# Mutational analysis of a nanobody designed against a Micromonosporaceae WGR domain-containing protein

The target was a WGR domain-containing protein from Micromonosporaceae, and the sequence used may represent a single domain of it.

Target sequence: MGRVEHWFNRSYRAGRRDVYLLRTPTGWQVVGREGGSGGREVTYYFDDEAEARRMVQAMKDAVPAHLGNWALMPQPPGR

The site spanned a helical surface (E51, R54, M55, A58, M59, D61, A62), neighbouring strands (R17–V19, G32–E34, R40, V42, Y44) and several loop residues (D47, D48, V63, P64, W70). The binder was a 121-residue nanobody, numbered sequentially rather than by an antibody scheme.

Starting sequence: QVQLQESGGGLVQAGGSLRLSCAASRSLRFLISMNWYRQPPGMQRELVATIKGSGRTNYADSVKGRFTISRDRARNTVYLQMNSLKPEDTGVYYCNAVQIGPRGFSPEEYWGQGTQVTVSS

Predicted complex (target, then binder):
Amino acid sequence: MGRVEHWFNRSYRAGRRDVYLLRTPTGWQVVGREGGSGGREVTYYFDDEAEARRMVQAMKDAVPAHLGNWALMPQPPGR
Amino acid sequence: QVQLQESGGGLVQAGGSLRLSCAASRSLRFLISMNWYRQPPGMQRELVATIKGSGRTNYADSVKGRFTISRDRARNTVYLQMNSLKPEDTGVYYCNAVQIGPRGFSPEEYWGQGTQVTVSS
């Protein structure tokens, strides 16, 4: 299992939103987090990448416009 | 707020067919799944069929090969085609939709009121 993408909405505390795309041995996983570290997470599983990426976009589109300033975060090397 | 309205239930002879419809009051833009459940008389509600936002389908073993779930995205409607009906298919059929809510990442779940299906022997 490895993190492929991490999106951050450039908001802090309660307004913080993170969306992760991960590859798993059996498919794909998308995680949405509200409120940063220790915040509430929801997880969705998919068989294929295209479906998982549609979920990533849906999560980004679902936040209010004032929280929708998304940035693609750099990934650490080798992990 | 999304409202779901089932239709198409009724009385049918064993071996017959029915097509159930479930219309959503507005577009389900961030759909995770739409589902059909049924509740036989005096029994617990059970999942019958699922269609994912991707179009992928799954069925309970008791209905495989006889029932087909499908989605008309333009009409915001999901269907359950029920063929080769048996008396044990009798029950109230409920439509259920799960999508990402407009304010966050948490799923929102919606239920219809149910439609009666009665299969006579």

All structures and binding effects were computed, not measured. Each step introduced mutations into the incumbent, the best design up to that point, and was judged against it. The starting design could not be placed on the target with confidence.

## Step 1: S54N/I100P

Introducing S54N/I100P into the binder decreased its predicted affinity. The mutations put an amide in CDR2 and a backbone-constraining proline in CDR3. Neither design had a reliable pose, so contacts could not explain the decline, and the starting design was kept.

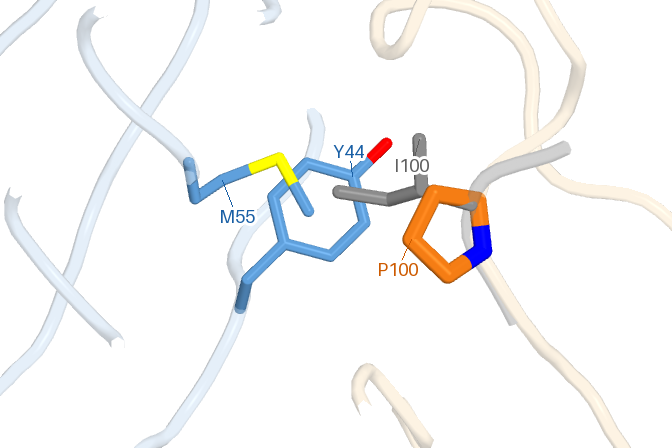
I100P near target Y44 and M55, with the old binder laid onto the new pose (old side chain gray, new side chain orange, target residues blue). Only one of the repeated predictions is pictured each time, with dashes for its possible hydrogen bonds; some don't hold up in repeat predictions, and the text doesn't count them.

## Step 2: I32V/F105Y

When I32V/F105Y was introduced, binding was predicted to weaken. Valine shortened a CDR1 side chain by one carbon, while tyrosine added a hydroxyl to a CDR3 ring. The binding mode remained uncertain, and both mutations were dropped.

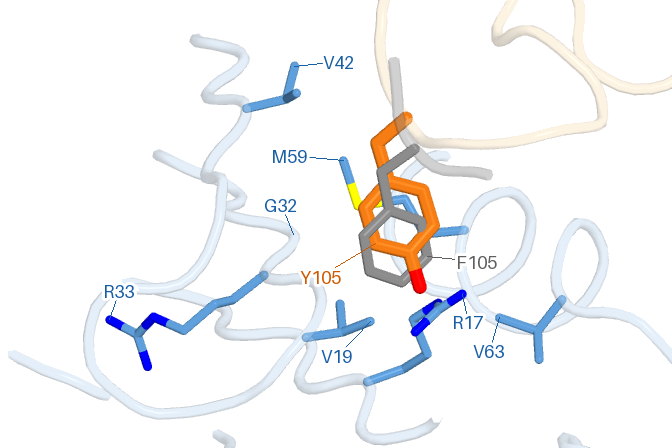
F105Y with target R17, V19, G32, R33, V42, M59 and V63.

## Step 3: R56I/F105Y

Overall, R56I/F105Y pushed predicted binding downward. Here the tyrosine was paired with the removal of a positive charge from CDR2. No dependable interface emerged from which to assign a cause, and the incumbent was unchanged.

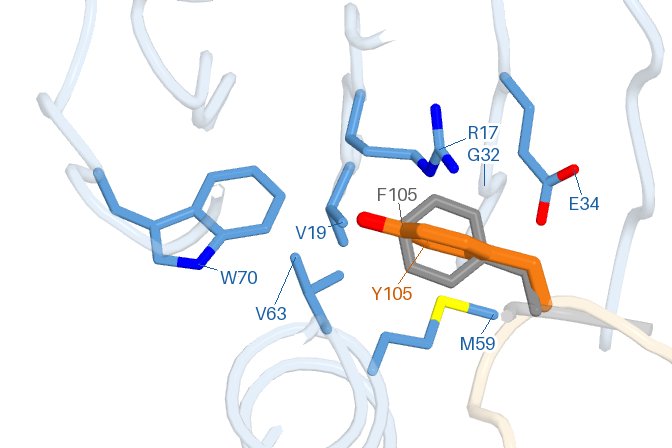
F105Y with target R17, V19, G32, E34, M59, V63 and W70.

## Step 4: I100L/F105L

Introducing I100L/F105L lowered the computed affinity. Both CDR3 positions stayed hydrophobic, but the first changed its branching and the second lost its aromatic ring. The variant's placement was unresolved, and it was set aside.

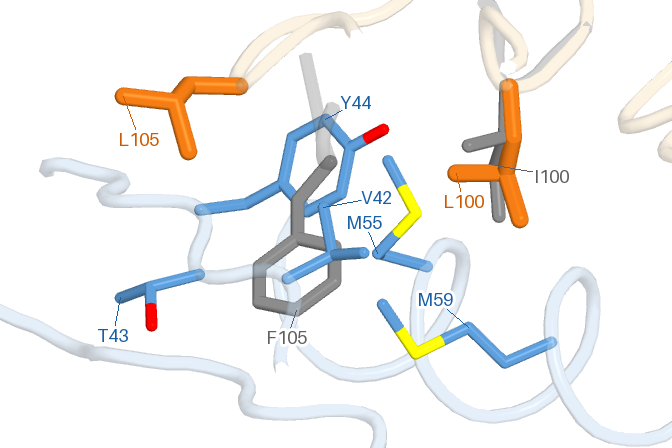
I100L and F105L near target V42, T43, Y44, M55 and M59, with the old binder laid onto the new pose.

## Step 5: I100L/S106P

With I100L/S106P in the binder, binding was expected to weaken. Proline removed a hydroxyl and a backbone NH from CDR3 and would have restricted the loop's shape. Without a trustworthy pose, its role could not be judged. Neither mutation was retained.

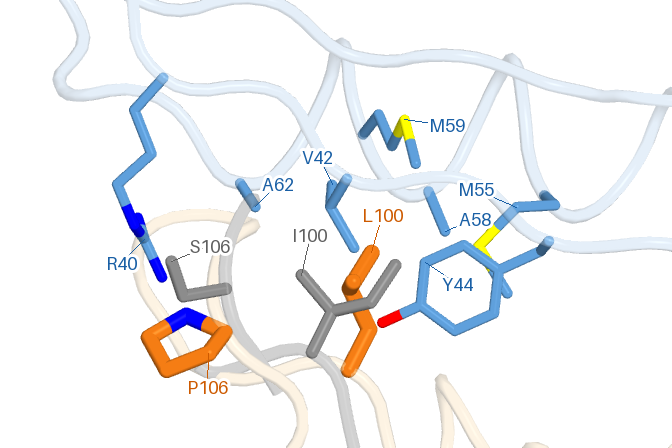
I100L and S106P with target R40, V42, Y44, M55, A58, M59 and A62.

## Step 6: R103S/F105Y

R103S/F105Y shifted modelled binding downward. A long, cationic CDR3 side chain became small and polar, two residues before the tyrosine. The complex was again too uncertain to interpret, and the starting design remained the incumbent.

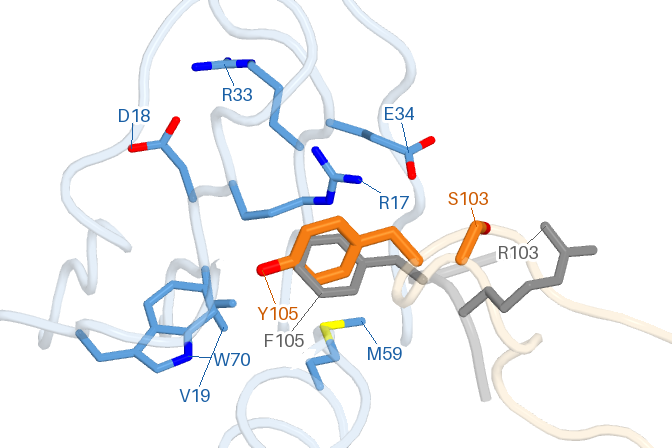
R103S and F105Y with target R17, D18, V19, R33, E34, M59 and W70.

## Step 7: R56K/R103G

Introducing R56K/R103G increased the predicted affinity and produced the first well-defined pose. In CDR2, K56 formed a salt bridge with target D48 and rested against target E51. In CDR3, G103 only grazed target R17 and A62.

Lysine kept a positive charge suited to the acidic patch. Glycine may have spared the loop an encounter between its arginine and target R17, or let it turn more easily, but the two mutations were not tested separately. This variant became the incumbent.

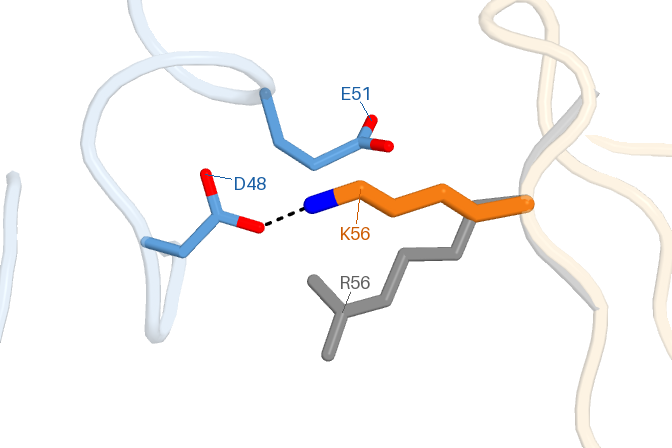
R56K near target D48 and E51, with the old binder laid onto the new pose.

## Step 8: F105Y

When F105Y was introduced alone, binding was predicted to weaken. Binder F105 had nestled among target R17, V19, G32, R33, E34, V42, M59 and V63, with backbone hydrogen bonds to target E34 and Y44. With tyrosine, the pose became unreliable. The pocket probably accommodated the added length and polarity of the hydroxyl poorly, and the mutation was discarded.

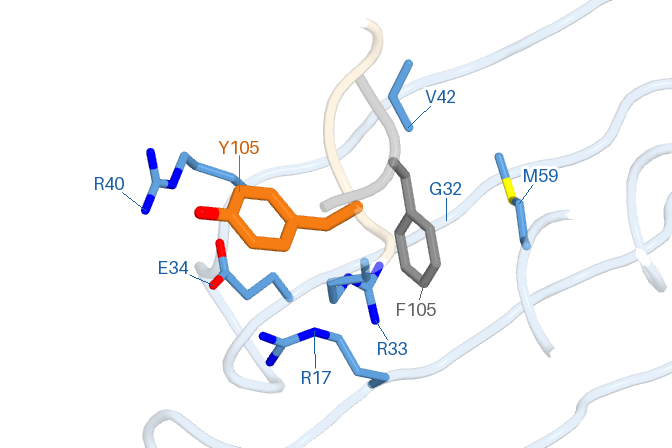
F105Y with target R17, G32, R33, E34, R40, V42 and M59.

## Step 9: G53K/I100V

G53K/I100V pushed predicted binding sharply downward. Binder G53, in CDR2, had made a backbone hydrogen bond to target R54, and binder I100 had covered target M55, A58 and M59. The variant could not be placed reliably. Lysine may have been repelled by target R54, and valine may have covered less of the nonpolar helix face. Neither was kept.

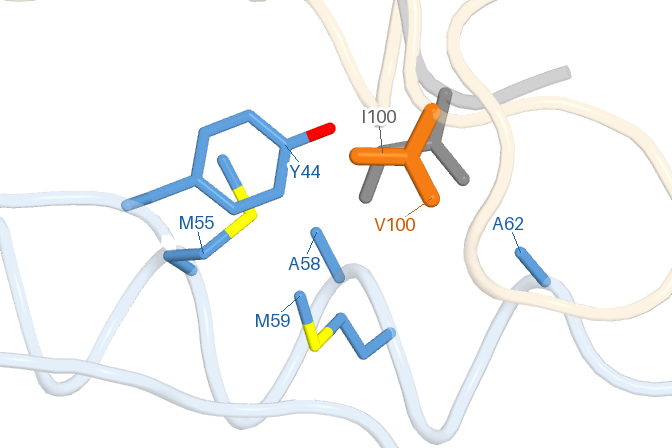
I100V with target Y44, M55, A58, M59 and A62.

## Step 10: K56N/G103M

Introducing K56N/G103M decreased the modelled affinity and left the pose in doubt. Neutral asparagine could not reproduce the salt bridge from binder K56 to target D48, while methionine added bulk where glycine had skimmed target R17 and A62. Either change could have been responsible, and the incumbent stood.

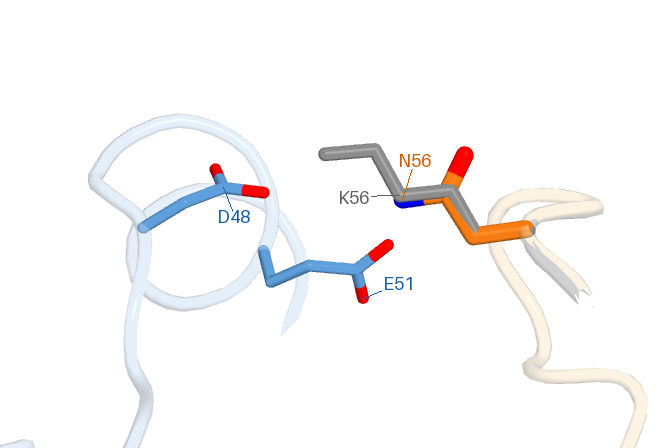
K56N near target D48 and E51, with the variant laid onto the earlier design's pose.

## Step 11: G53E/F105M

With G53E/F105M in the binder, binding was predicted to improve greatly. Binder E53 formed a salt bridge with target R54 in place of glycine's backbone hydrogen bond, and a like-charge approach between binder R73 and that arginine disappeared.

Binder M105 kept the pocket contacts with target R17, V19, G32, E34 and M59 and the backbone hydrogen bond to target Y44. It reached target W70 but gave up target R33, V42 and V63 and the hydrogen bond to E34. Better charge pairing and a flexible nonpolar side chain were both plausible contributors. The pair was carried forward.

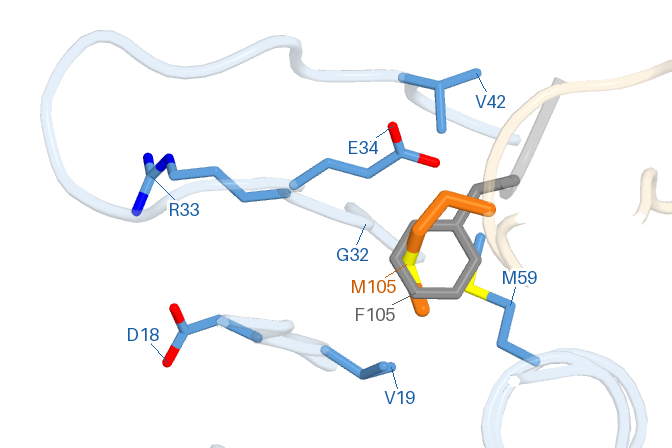
F105M with target D18, V19, G32, R33, E34, V42 and M59.

## Step 12: F30W/P107Y

F30W/P107Y drove computed binding far lower. In CDR1, F30 had lain against target A58, D61 and A62, whereas P107 in CDR3 had only brushed target V42 and Y44. The variant lacked a credible pose and was rejected. Tryptophan may have been too large for its place on the helix, or losing proline may have altered the shape of CDR3.

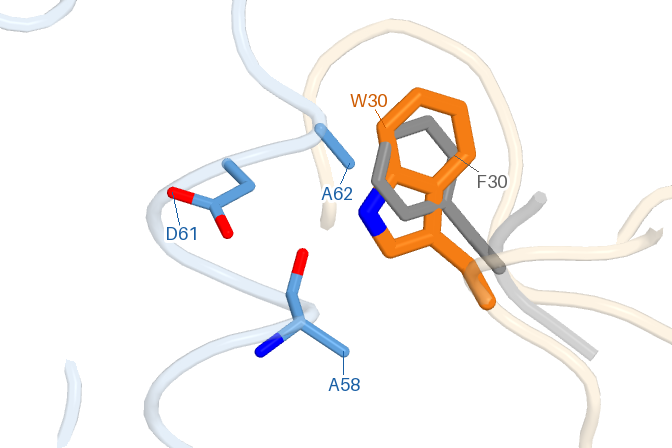
F30W with target A58, D61 and A62.

## Step 13: S106L

Introducing S106L raised the predicted affinity. Serine had made only marginal contact with target E34, R40, V42 and Y44. Leucine packed against the first three and formed a backbone hydrogen bond to target E34, as did the neighbouring binder M105. The larger aliphatic side chain probably seated CDR3 more snugly on the valine and the hydrocarbon stems of the charged residues. This design became the incumbent.

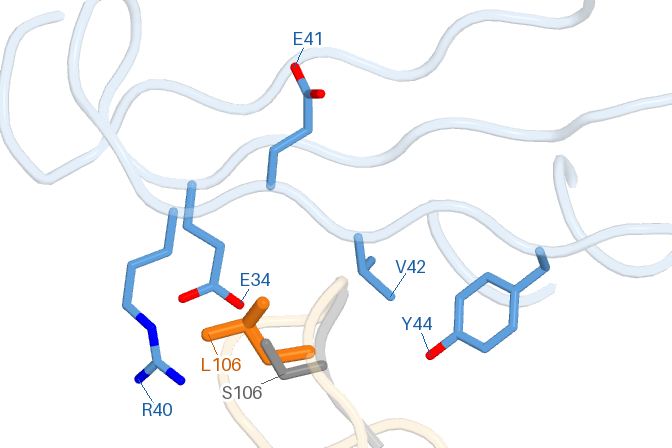
S106L with target E34, R40, E41, V42 and Y44.

## Step 14: G101S/L106F

When G101S/L106F was introduced, binding was expected to weaken markedly. Binder residue 101, in CDR3, scarcely met target A62 before or after. Binder F106 kept leucine's packing partners and added target E41, but both it and binder M105 lost their backbone hydrogen bonds to target E34.

Binder G103 also traded its hydrogen bond to target R17 for one to the backbone of target A62, which binder I100 no longer packed against. These shifts suggested that the loop had been reseated less favorably. Both mutations were dropped.

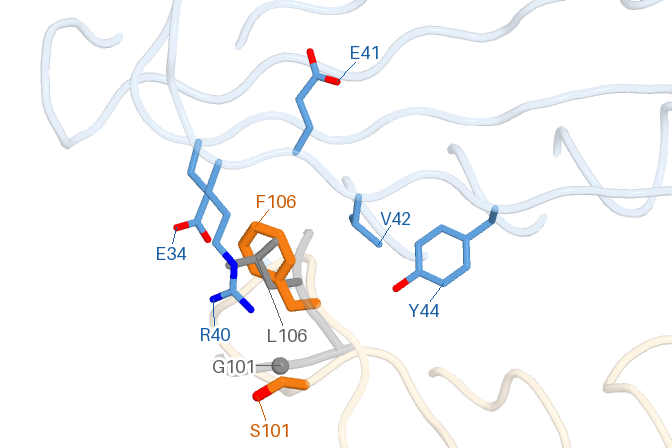
G101S and L106F with target E34, R40, E41, V42 and Y44.

## Step 15: I100L/L106E

On balance, I100L/L106E moved predicted binding downward. Binder L100 retained isoleucine's contacts with target M55, A58, M59 and A62 and added target Y44. Binder E106 still lay against target R40 and V42 and gained a salt bridge with the arginine. However, it lost its packing and hydrogen bond with target E34, and binder M105 lost both its own bond to that residue and its contact with target W70.

The new salt bridge apparently did not offset these losses, which may have reflected repulsion between the two glutamates. The incumbent was retained.

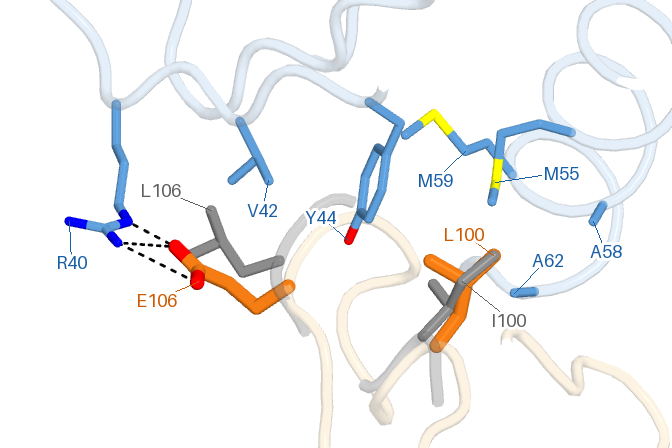
I100L and L106E with target R40, V42, Y44, M55, A58, M59 and A62.

## Step 16: F30L/S54T

Introducing F30L/S54T greatly decreased the computed affinity. Binder L30 reached only target A62, relinquishing A58 and D61. Binder S54 had packed against and hydrogen-bonded to target E51, whereas threonine made only glancing contact with target E51 and R54.

The salt bridges from binder E53 to target R54 and from binder K56 to target D48 also vanished, as did the contact of binder I100 with target A62. Although binder P107 gained packing against target V42, the hold on the helix appeared to have loosened. The variant was discarded.

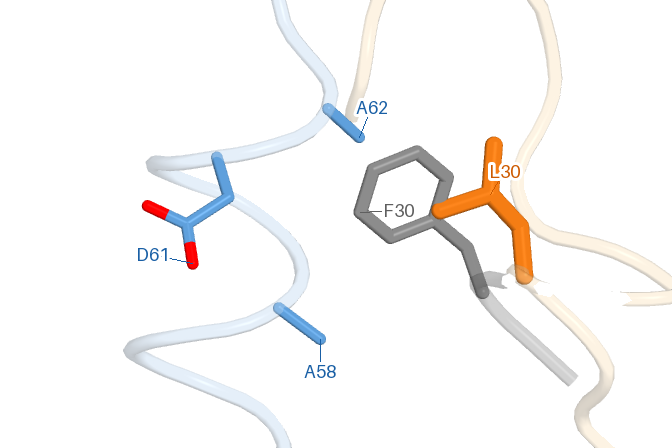
F30L with target A58, D61 and A62.

## Step 17: F30N/G103R

With F30N/G103R in the binder, binding was predicted to weaken substantially, and the pose became uncertain. Asparagine replaced the ring that had covered target A58, D61 and A62 with a small polar group. Arginine restored bulk and positive charge where the backbone of binder G103 had hydrogen-bonded to target R17. Either could have disturbed the interface, and neither was adopted.

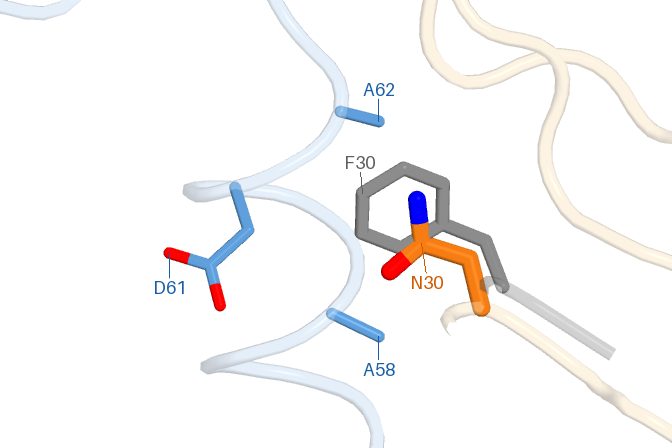
F30N with target A58, D61 and A62.

## Step 18: K52R/I100L

K52R/I100L pushed predicted binding upward. In CDR2, K52 had made no consistent contact with the target, whereas arginine formed salt bridges with target D47 and E51. Binder L100 covered target M55, A58, M59 and A62, just as isoleucine had. The contacts suggested a benefit from arginine's longer reach and broad charged group, although neither mutation was tested alone. Both were carried forward.

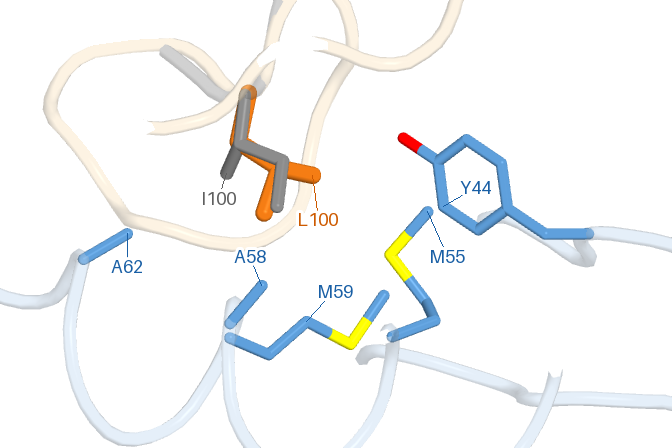
I100L with target Y44, M55, A58, M59 and A62.

## Final design: K52R/G53E/R56K/I100L/R103G/F105M/S106L

The design from step 18 was the best overall. It was predicted to bind far better than the starting nanobody, and its interface was modelled with confidence.

Final sequence: QVQLQESGGGLVQAGGSLRLSCAASRSLRFLISMNWYRQPPGMQRELVATIRESGKTNYADSVKGRFTISRDRARNTVYLQMNSLKPEDTGVYYCNAVQLGPGGMLPEEYWGQGTQVTVSS

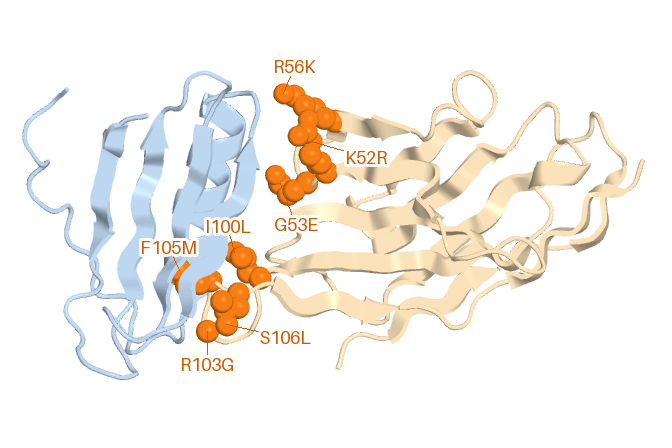
The whole final complex, with the target pale blue, the binder pale orange and the side chains that differ from the start shown as orange spheres.

## What the predictions favored

In CDR2, the predictions favored complementary charges. Binder R52 paired with target D47 and E51, binder K56 with target D47, D48 and E51, and binder E53 with target R54. A small serine at binder position 54 supplied a hydrogen bond to target E51.

Along the helix, they favored hydrophobic coverage: binder F30 on target A58, D61 and A62, binder I32 on target M55 and the adjacent Y44, and leucine or isoleucine at binder position 100 on target M55, A58, M59 and A62. Against the strands, they favored glycine at binder position 103, a flexible methionine in the pocket at 105 and an aliphatic leucine at 106. Backbone hydrogen bonds tied this stretch to target R17, E34 and Y44.

The clearest substitution to avoid was tyrosine at binder position 105, which lowered predicted binding by itself. Paired mutations argued more tentatively against replacing binder F30 or S54, and against lysine at 53, a neutral residue at 56, valine or proline at 100, a long side chain at 103, and proline, phenylalanine or glutamate at 106. Variants that added contacts while losing the CDR3 backbone hydrogen bonds to target E34 were predicted to bind more weakly.